Reading an antibody interface on a carboxymuconolactone decarboxylase family protein

The target is a carboxymuconolactone decarboxylase family protein from Candidatus Methanomassiliicoccus intestinalis, possibly a single domain of it. The site is mostly helical, with some loop residues, and mixes many lysines with acidic and nonpolar side chains.

Target sequence: MEEIPQQMDAKRAYGYLRNNSGAVGAAFHKMYETTLAESVLDKKTHELVYIAYLAATKEYSGLELHMKGLKKLGASRAEIESVILCGLAPVGMSLSYAYQTAMRAYDEE

Starting antibody Fv: VH: EVQLQQSGAELVRPGASVKLSCKASGYTFTSARMHWVKQTPVHGLEWIGAIFIDNGKTVYNQKFKGKATLTADISSTTAYMELRSLTSEDSAVYFCISDVNYGGKYYWGQGTTLTVSS VL: DIVMTQSPSSLAVSAGEKVTLSCKSSQSLEDYTGFLTELAWYQQKPGLSPTLLIYWASTRKSGVPDRFTGSGSGTDFTLTITSVQAEDLAVYYCKQDKDGDTFGGGTKLEIK

In silico complex, binder last:
């Protein structure tokens, strides 16, 4: 049984779930892979949509993690800004934290 | 269906330059990266670099910086690789590869044989 | 730069035998989110372009026979062929695409 980390983040939380929940974590991982394999979106567009969900659900640790991958896929700062700001009307002011988080993470990469 | 059609075999002399082409069809050209790979019997497959078609940004393997230049023409859906200051070490088969989507949708051209001989 | 090391460099086996090919990376191939392992296996038959067999370390591409199995995580990966066929004569490459796409040196499989 792996020791539970004292400081948790999205990557460590997913890793703990995948490695310690048996069939449940395996099924969750497979579901994630299936959503990618079935996607007709190009990789960059798929990830831009994905971070919109992370922003809307206040998954800030996950949002930070995905910035490195998005930069490697060629996403521009302006594209990421547009994705976050597009949500202001339907989601509202809570996106202000996601916006700050995403831009800081993008600039640090 | 996705197809990458590469230009034909090249026989060139040392010191010259050559520009290889890779014509893409069957997908939205600007939605993918185009990679280039060198293959020799001695070194196997070596990644040269990639170009992001939509904005022209390039990433190179450090080994090939200064040797290879990647460009693309969106209107003709063609990617190019120029190899300069050719030597016999540049004799190889060169492949273009398009990575469009997740799920293992990497598409290879048929390869272009370059022979550099004196 | 992520260095990919394959072993053995070549081997010869009889049809029907099981083979195991090794690929090791100098860094973890877990992507930055931890969701995916950025390791693929390619098969290149003589005179042909490489074709994809396995991606995400263990996911078989559609149409690839189930005798091909990818496994491993982190830095250590394996391609297993459980009953080698004459048509499996090829060079097998692993490739990482986490940072700058690099290939291993290849394993040449011959059928006796």
């Amino acid at each position: 049984m792996e020791e539970i980390p004292q400081q948790m983040d999205a990557k460590r939380a997913y890793g703990y779930l995948r490695n310690n929940s048996g069939a449940v974590g395996a099924a969750f991982h497979k579901m994630y892979e299936t959503t990618l394999a079935e996607s007709v979106l190009d990789k960059k567009t798929h990830e831009l949509v994905y971070i919109a969900y992370l922003a809307a659900t206040k998954e800030y640790s996950g949002l930070e993690l995905h910035m490195k991958g998005l930069k490697k896929l060629g996403a521009s700062r302006a594209e990421i800004e547009s994705v976050i700001l597009c949500g202001l009307a339907p989601v509202g002011m809570s996106l202000s934290y996601a916006y700050q988080t995403a831009m800081r993470a993008y600039d640090e990469e | 269906e996705v197809q990458l059609q590469q230009s034909g075999a090249e026989l060139v002399r040392p010191g010259a330059s050559v520009k290889l082409s890779c014509k893409a069809s069957g997908y939205t050209f600007t939605s993918a990266r185009m990679h280039w790979v060198k293959q020799t019997p001695v070194h196997g497959l070596e990644w040269i670099g990639a170009i992001f078609i939509d904005n022209g940004k390039t990433v190179y393997n450090q080994k090939f910086k200064g040797k290879a230049t990647l460009t693309a023409d969106i209107s003709s859906t063609t990617a190019y690789m120029e190899l300069r200051s050719l030597t016999s070490e540049d004799s190889a088969v060169y492949f273009c590869i398009s990575d469009v989507n997740y799920g293992g949708k990497y598409y290879w051209g048929q390869g272009t044989t370059l022979t550099v001989s004196s | 730069d992520i260095v990919m090391t394959q072993s053995p460099s070549s081997l010869a086996v009889s049809a029907g035998e099981k083979v195991t090919l090794s690929c090791k990376s100098s860094q973890s191939l877990e992507d930055y989110t931890g969701f995916l392992t950025e390791l693929a296996w390619y098969q290149q038959k003589p005179g042909l372009s490489p074709t994809l067999l396995i991606y995400w370390a263990s996911t078989r591409k559609s149409g690839v026979p189930d005798r091909f199995t990818g496994s491993g995580s982190g830095t250590d990966f394996t391609l297993t062929i459980t009953s080698v066929q004459a048509e499996d004569l090829a060079v097998y490459y692993c490739k990482q695409d986490k940072d700058g796409d690099t290939f291993g040196g290849g394993t040449k499989l011959e059928i006796k």

Every structure and binding effect described here is computed, not measured. Numbering is sequential along each chain. Antibody residues are marked heavy or light, and all others belong to the target. Each candidate is compared with the parent sequence, the best design up to that point.

What happens when heavy asparagine 101 to methionine, in CDR-H3, is paired with light tyrosine 32 to histidine, in CDR-L1? The candidate is predicted to bind better. Heavy Met101 gives up a hydrogen bond to the Leu41 backbone and rests against Val40, a natural partner for a nonpolar side chain. Light His32 keeps the packing on Lys68 and adds Gly69, hydrogen-bonding to its backbone. Either could explain the gain, and both enter the parent sequence.

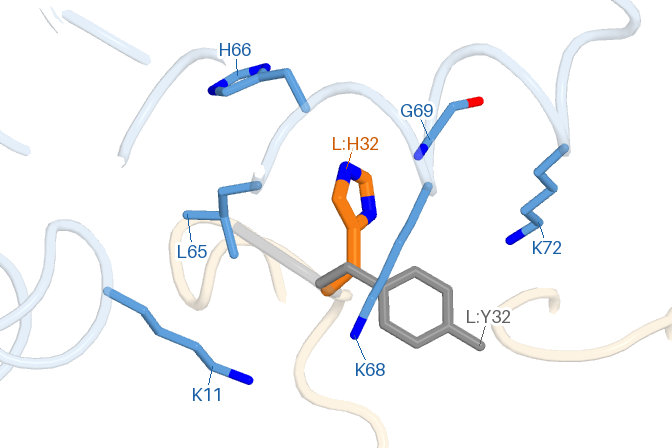
Light tyrosine 32 to histidine near Lys68 and Gly69, with the old side chain gray, the new one orange and target residues blue. Throughout, dashed lines are the polar contacts of just the one model drawn; the discussion ignores those that don't recur across predictions.

How does heavy phenylalanine 52 to tyrosine, in CDR-H2, fare with heavy tyrosine 106 to glutamine, in CDR-H3? Predicted affinity increases. The ring at heavy 52 stays on Leu73 and Gly74 and, now bearing a hydroxyl, hydrogen-bonds to the Lys72 backbone. Heavy 106 loses only a faint contact with Lys43. Elsewhere, heavy Met101 reaches Leu41 and light Gly34 bonds to Arg18. The hydroxyl is a plausible but unisolated cause, and both mutations are kept.

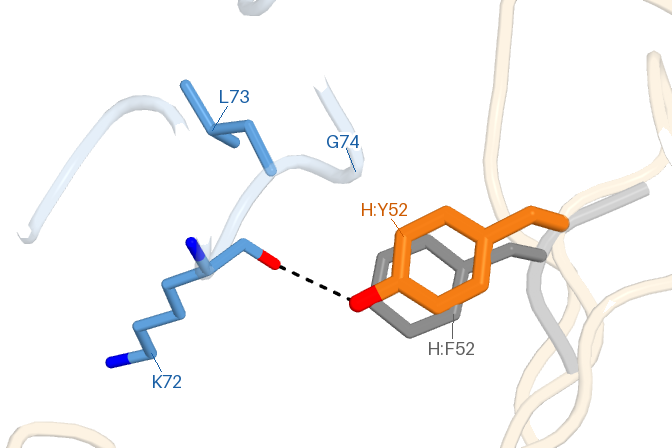
Heavy phenylalanine 52 to tyrosine beside Lys72, Leu73 and Gly74.

What about heavy methionine 101 to valine with heavy glycine 103 to leucine, both in CDR-H3? This is a far poorer predicted binder. Valine seems too short to cover Val40 and Leu41, and only grazes Leu41 and Lys43. Leucine finds no lasting partner, where glycine brushed Leu36 and Ala37.

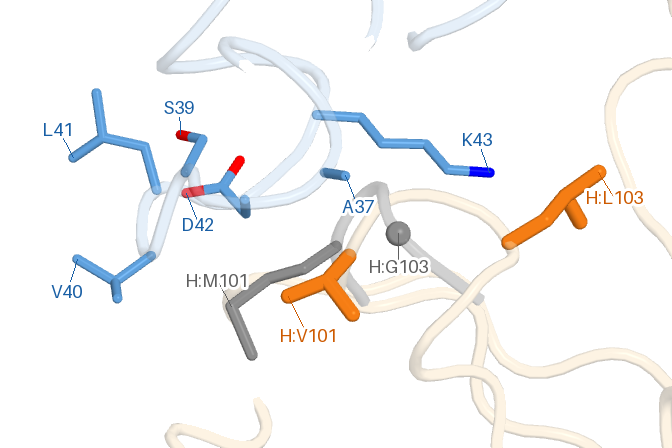
Heavy methionine 101 to valine and glycine 103 to leucine near Ala37, Val40 and Leu41.

What follows from light glycine 34 to glutamate, in CDR-L1, and light tyrosine 55 to arginine, in the framework? The modelled interface deteriorates sharply. Glutamate forms a salt bridge with Lys11, but the backbone bond to Arg18 goes, as does that of light Phe35 to His29. Arginine replaces a slight contact with Ala37 and puts positive charge near Lys43. Repulsion and a disturbed loop may outweigh the new bridge.

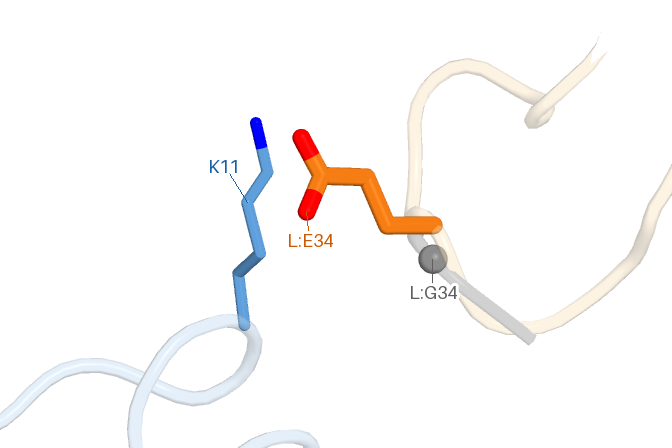
Light glycine 34 to glutamate beside Lys11.

And if light glycine 34 to glutamate comes with light tryptophan 56 to aspartate, in CDR-L2? The candidate ranks far lower. Its placement is too uncertain to read contacts from. In the parent sequence the tryptophan covers Glu33 and Leu36, so a small acid would probably sacrifice packing and repel Glu33.

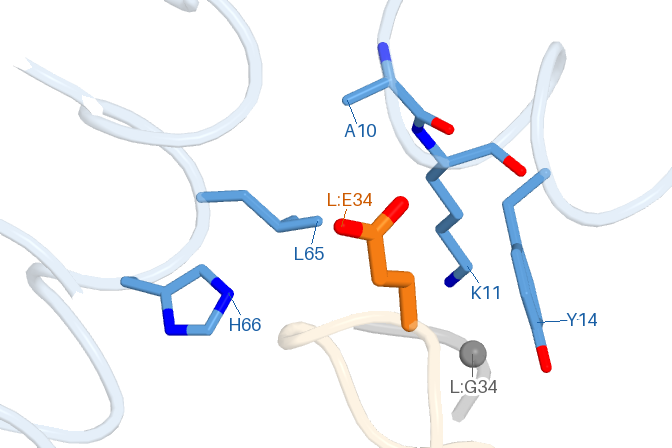
Light glycine 34 to glutamate, shown with Lys11, Tyr14 and His66.

Where do heavy tyrosine 52 to arginine and light glycine 34 to threonine lead? Predicted affinity decreases steeply. Arginine bonds to the Lys71 backbone and lies against Lys72 but leaves Leu73 and Gly74, and heavy Asp54 loses its salt bridge with Lys44. A cation may sit poorly among these lysines. Threonine drops the bond to Arg18 and only skims target His29 and Tyr32.

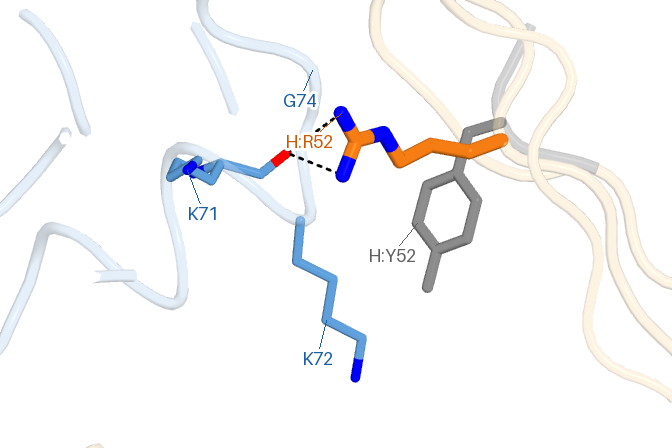
Heavy tyrosine 52 to arginine near Lys71, Lys72 and Gly74, with the old binder laid onto the new pose.

What is the effect of heavy arginine 33 to glycine, in CDR-H1, with heavy glycine 103 to arginine? The candidate is predicted to bind much worse. Removing heavy Arg33 relieves a like-charge approach to Lys43 but forfeits a hydrogen bond to the Lys72 backbone. The new arginine packs on Glu38 and Val40 without a salt bridge, and may cost the loop flexibility that glycine allowed.

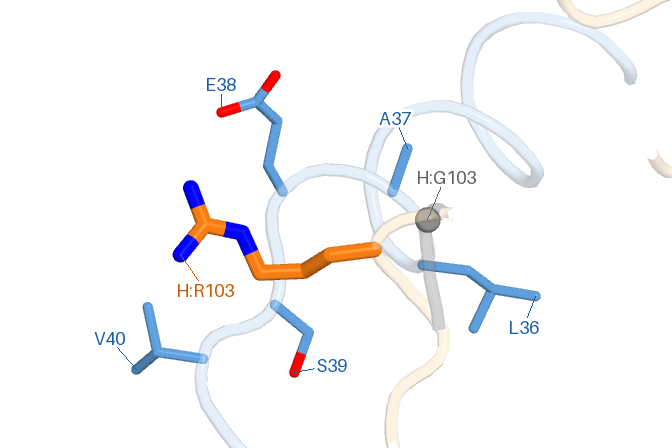
Heavy glycine 103 to arginine near Glu38 and Val40.

How do heavy valine 100 to alanine and heavy tyrosine 102 to histidine perform in CDR-H3? They rank far below the parent sequence. Alanine preserves the backbone-to-backbone bond with Lys43. Tyrosine packed on Leu36, Lys43, His46 and Glu47 and hydrogen-bonded to Glu47, whereas histidine retains only Leu36 and Lys43. The smaller ring may fill this space less well.

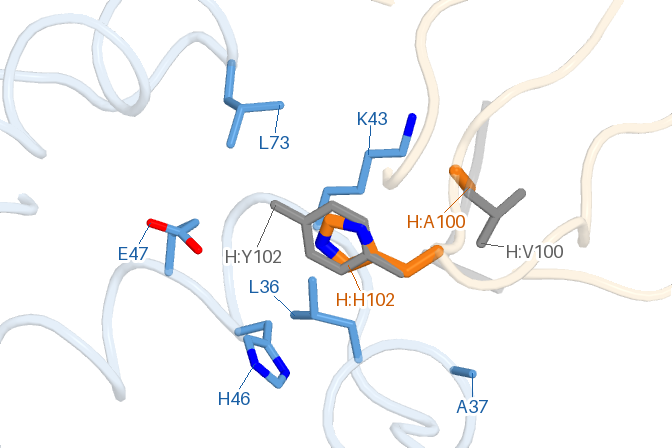
Heavy tyrosine 102 to histidine and valine 100 to alanine near Leu36, Lys43, His46 and Glu47.

What if the mutations are heavy valine 100 to aspartate and heavy tyrosine 102 to aspartate? Predicted affinity falls greatly. No reliable binding arrangement emerges, so any explanation is tentative. Although Lys43 is close, an acid at heavy 102 would lose the ring's packing and could face Glu47.

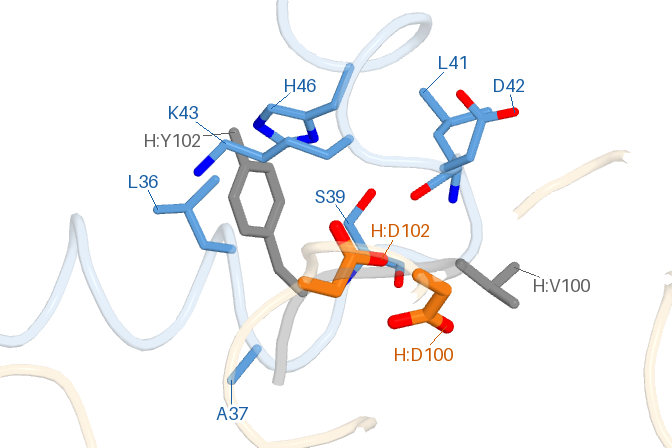
Heavy tyrosine 102 to aspartate and valine 100 to aspartate, shown with Leu36, Lys43 and His46.

How does heavy tyrosine 102 to threonine combine with light glutamate 30 to arginine, in CDR-L1? The result is a much poorer predicted binder. Threonine touches Leu36 and Lys43 and bonds to the Leu36 backbone, but misses His46 and Glu47. The salt bridge from heavy Asp99 to Lys43 also breaks. Light Glu30 was loosely beside Lys11, and arginine, with the same charge as lysine, makes no stable contact.

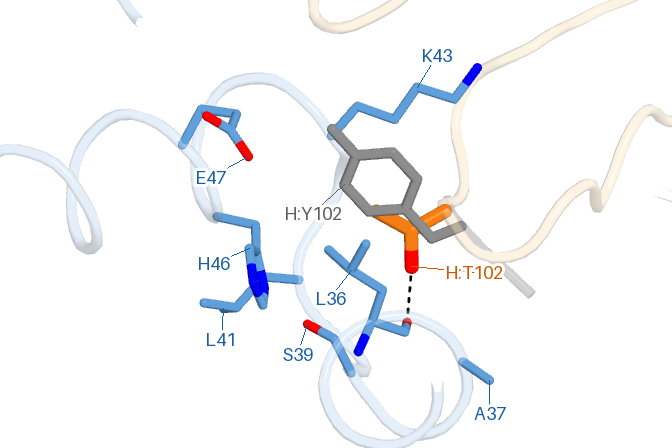
Heavy tyrosine 102 to threonine near Leu36, Lys43, His46 and Glu47.

What comes of heavy aspartate 54 to phenylalanine, in CDR-H2, with light histidine 32 back to tyrosine? The candidate ranks lower. Phenylalanine trades the Lys44 salt bridge for packing on Gly74, and heavy Asp99 loses its bridge too. Light Tyr32 bonds to Glu47 and packs on Leu65, His66 and Gly69, but lacks the bond to the Gly69 backbone. The added packing apparently does not repay these polar losses.

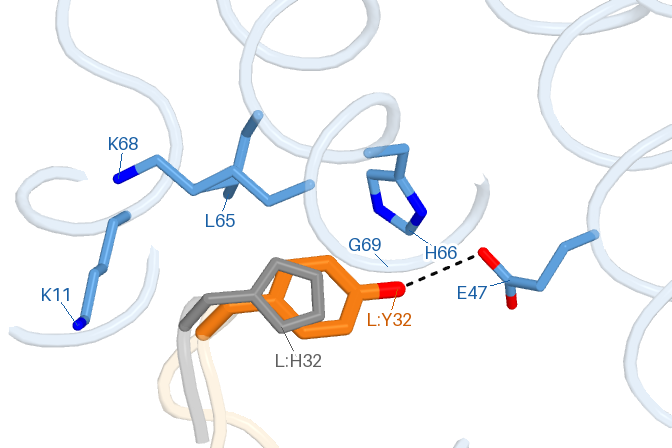
Light histidine 32 to tyrosine near Glu47, Leu65, His66 and Gly69.

How about heavy arginine 33 to phenylalanine alongside light glycine 34 to threonine? The modelled interface deteriorates. Phenylalanine settles on Leu73, but neither it nor heavy Tyr52 bonds to the Lys72 backbone, and the Lys44 salt bridge disappears. Threonine again loses Arg18. Weakened polar anchoring is a likely contributor.

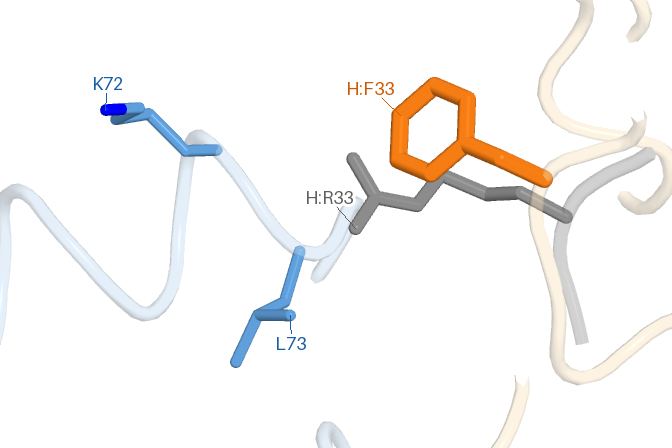
Heavy arginine 33 to phenylalanine beside Lys72 and Leu73.

What results from heavy aspartate 99 to valine, in CDR-H3, with heavy tyrosine 102 to histidine? It is predicted to bind far worse. This time histidine reproduces the tyrosine's contacts, including the Glu47 bond, while valine touches Lys43 without balancing its charge. The missing salt bridge is the visible suspect, though histidine may also make the same contacts less effectively.

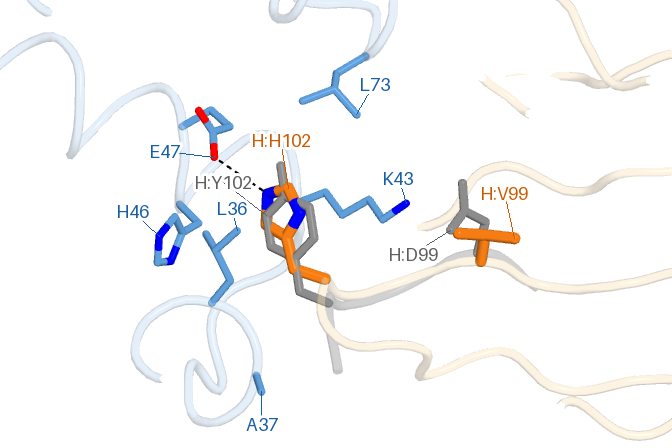
Heavy tyrosine 102 to histidine and aspartate 99 to valine near Lys43, His46 and Glu47.

What do heavy serine 31 to glutamine, in CDR-H1, and light lysine 98 to glutamate, in CDR-L3, do? Predicted affinity is about unchanged, and the parent sequence stays. Glutamine lies on Asp42 just as serine did. Glutamate loses the backbone bond to Lys72 and forms no salt bridge with it. Both positions seem fairly tolerant.

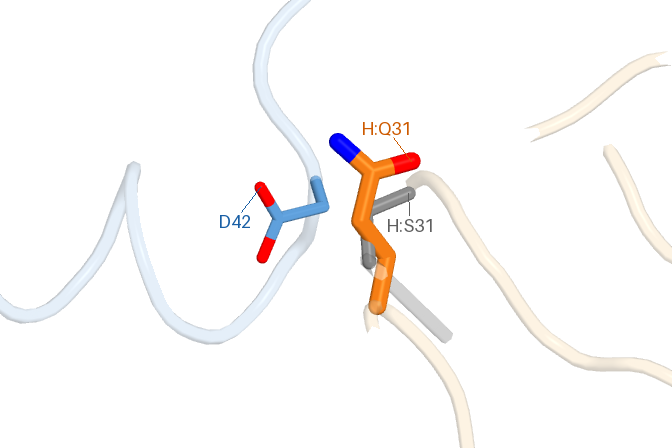
Heavy serine 31 to glutamine beside Asp42.

How does heavy tyrosine 52 to isoleucine fare with light phenylalanine 35 to leucine, in CDR-L1? It ranks about level and is not adopted. Isoleucine keeps only Gly74. Leucine loses His66 but holds target Tyr14 and Tyr32 and the backbone bond to His29. Nonpolar bulk may suffice at both positions, so the bond from heavy Tyr52 to Lys72 appears dispensable.

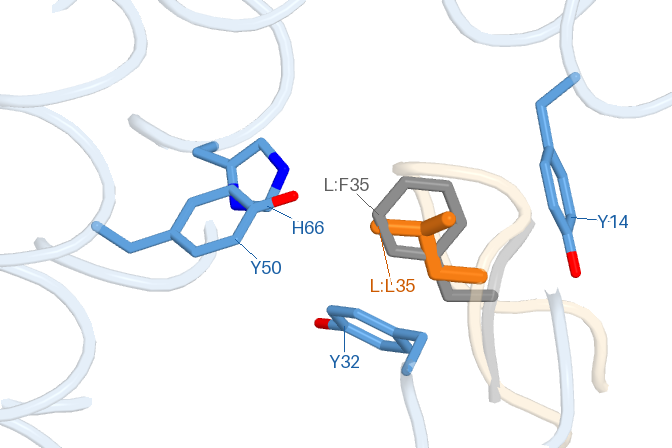
Light phenylalanine 35 to leucine near target Tyr14, Tyr32 and His66.

What happens with light phenylalanine 35 to tyrosine and light threonine 59 to arginine, in CDR-L2? This is a better predicted binder. Tyrosine keeps the phenylalanine's contacts. Where threonine hardly reached Glu33, the longer, positive arginine packs against it, forms a salt bridge and hydrogen-bonds to Thr34. That probably drives the gain, which comes despite light Gly34 losing its bond to Arg18. Both mutations join the parent sequence.

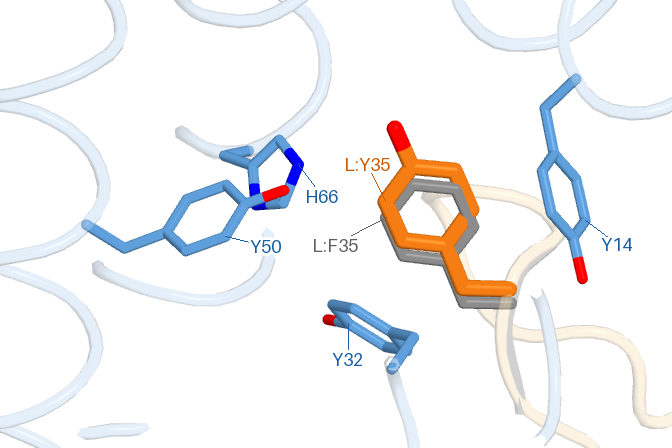
Light phenylalanine 35 to tyrosine near target Tyr14, Tyr32 and His66.

Where do heavy serine 31 to valine and heavy glycine 103 to phenylalanine leave the design? It is predicted to bind worse. Valine still touches Asp42, and phenylalanine adds packing on Leu36, Ala37 and Ser39. The contacts do not explain the decline, though the loop may favor glycine's flexibility.

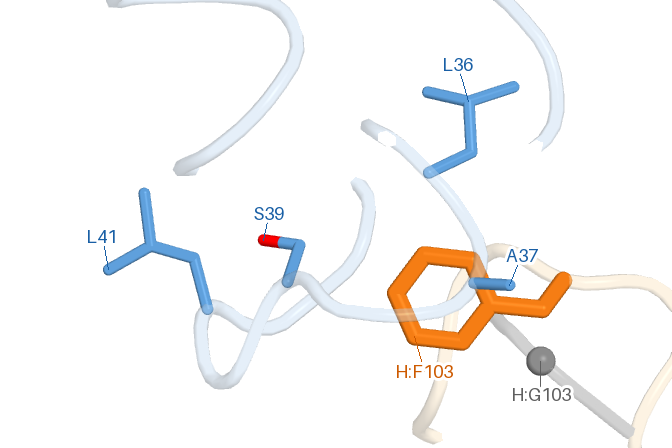
Heavy glycine 103 to phenylalanine near Leu36, Ala37 and Ser39.

What about heavy tyrosine 102 to glutamate with light arginine 59 to tyrosine? Predicted affinity decreases sharply. Glutamate merely brushes Leu36 and Leu41, abandoning Lys43, His46 and Glu47. Light Tyr59 packs on Glu33 and Ala37 but loses the salt bridge and the Thr34 bond. Both losses probably contribute.

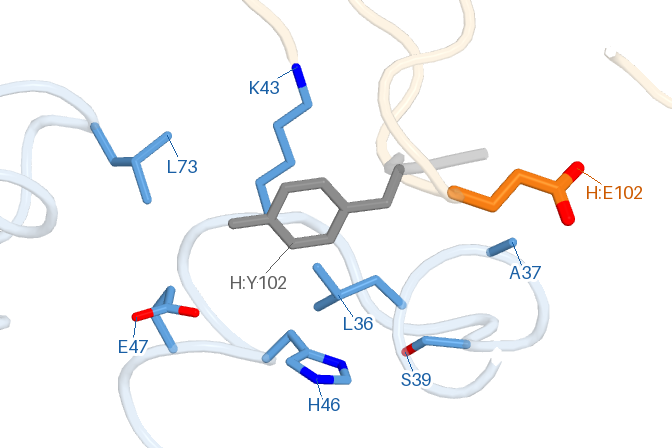
Heavy tyrosine 102 to glutamate near Leu36, Lys43, His46 and Glu47.

The best design overall carries heavy Tyr52, Met101 and Gln106 with light His32, Tyr35 and Arg59. It ranks far above the start, and its predicted interface is moderately confident.

Final sequence: VH: EVQLQQSGAELVRPGASVKLSCKASGYTFTSARMHWVKQTPVHGLEWIGAIYIDNGKTVYNQKFKGKATLTADISSTTAYMELRSLTSEDSAVYFCISDVMYGGKQYWGQGTTLTVSS VL: DIVMTQSPSSLAVSAGEKVTLSCKSSQSLEDHTGYLTELAWYQQKPGLSPTLLIYWASRRKSGVPDRFTGSGSGTDFTLTITSVQAEDLAVYYCKQDKDGDTFGGGTKLEIK

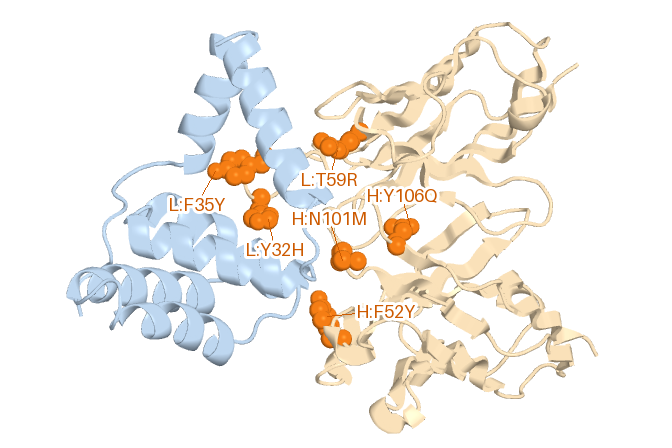
The final complex, with the target pale blue, the antibody pale orange and side chains that differ from the start as orange spheres.

Because mutations come in pairs, preferences at single positions are inferences. The predictions favor tyrosine at heavy 102, spanning Leu36, Lys43, His46 and Glu47, since every candidate replacing it ranks far lower. They favor acids at heavy 99 and 54 for Lys43 and Lys44, arginine at light 59 for Glu33, and hydrogen bonds from heavy Arg33 and light His32 to the Lys72 and Gly69 backbones. Packing is best served by a long nonpolar side chain at heavy 101, tryptophan at light 56, and aromatic or aliphatic bulk at heavy 52 and light 35.

The predictions argue against replacing the glycines at heavy 103 and light 34, adding positive charge beside the target's lysines at heavy 52 or light 55, and trading salt bridges for packing alone.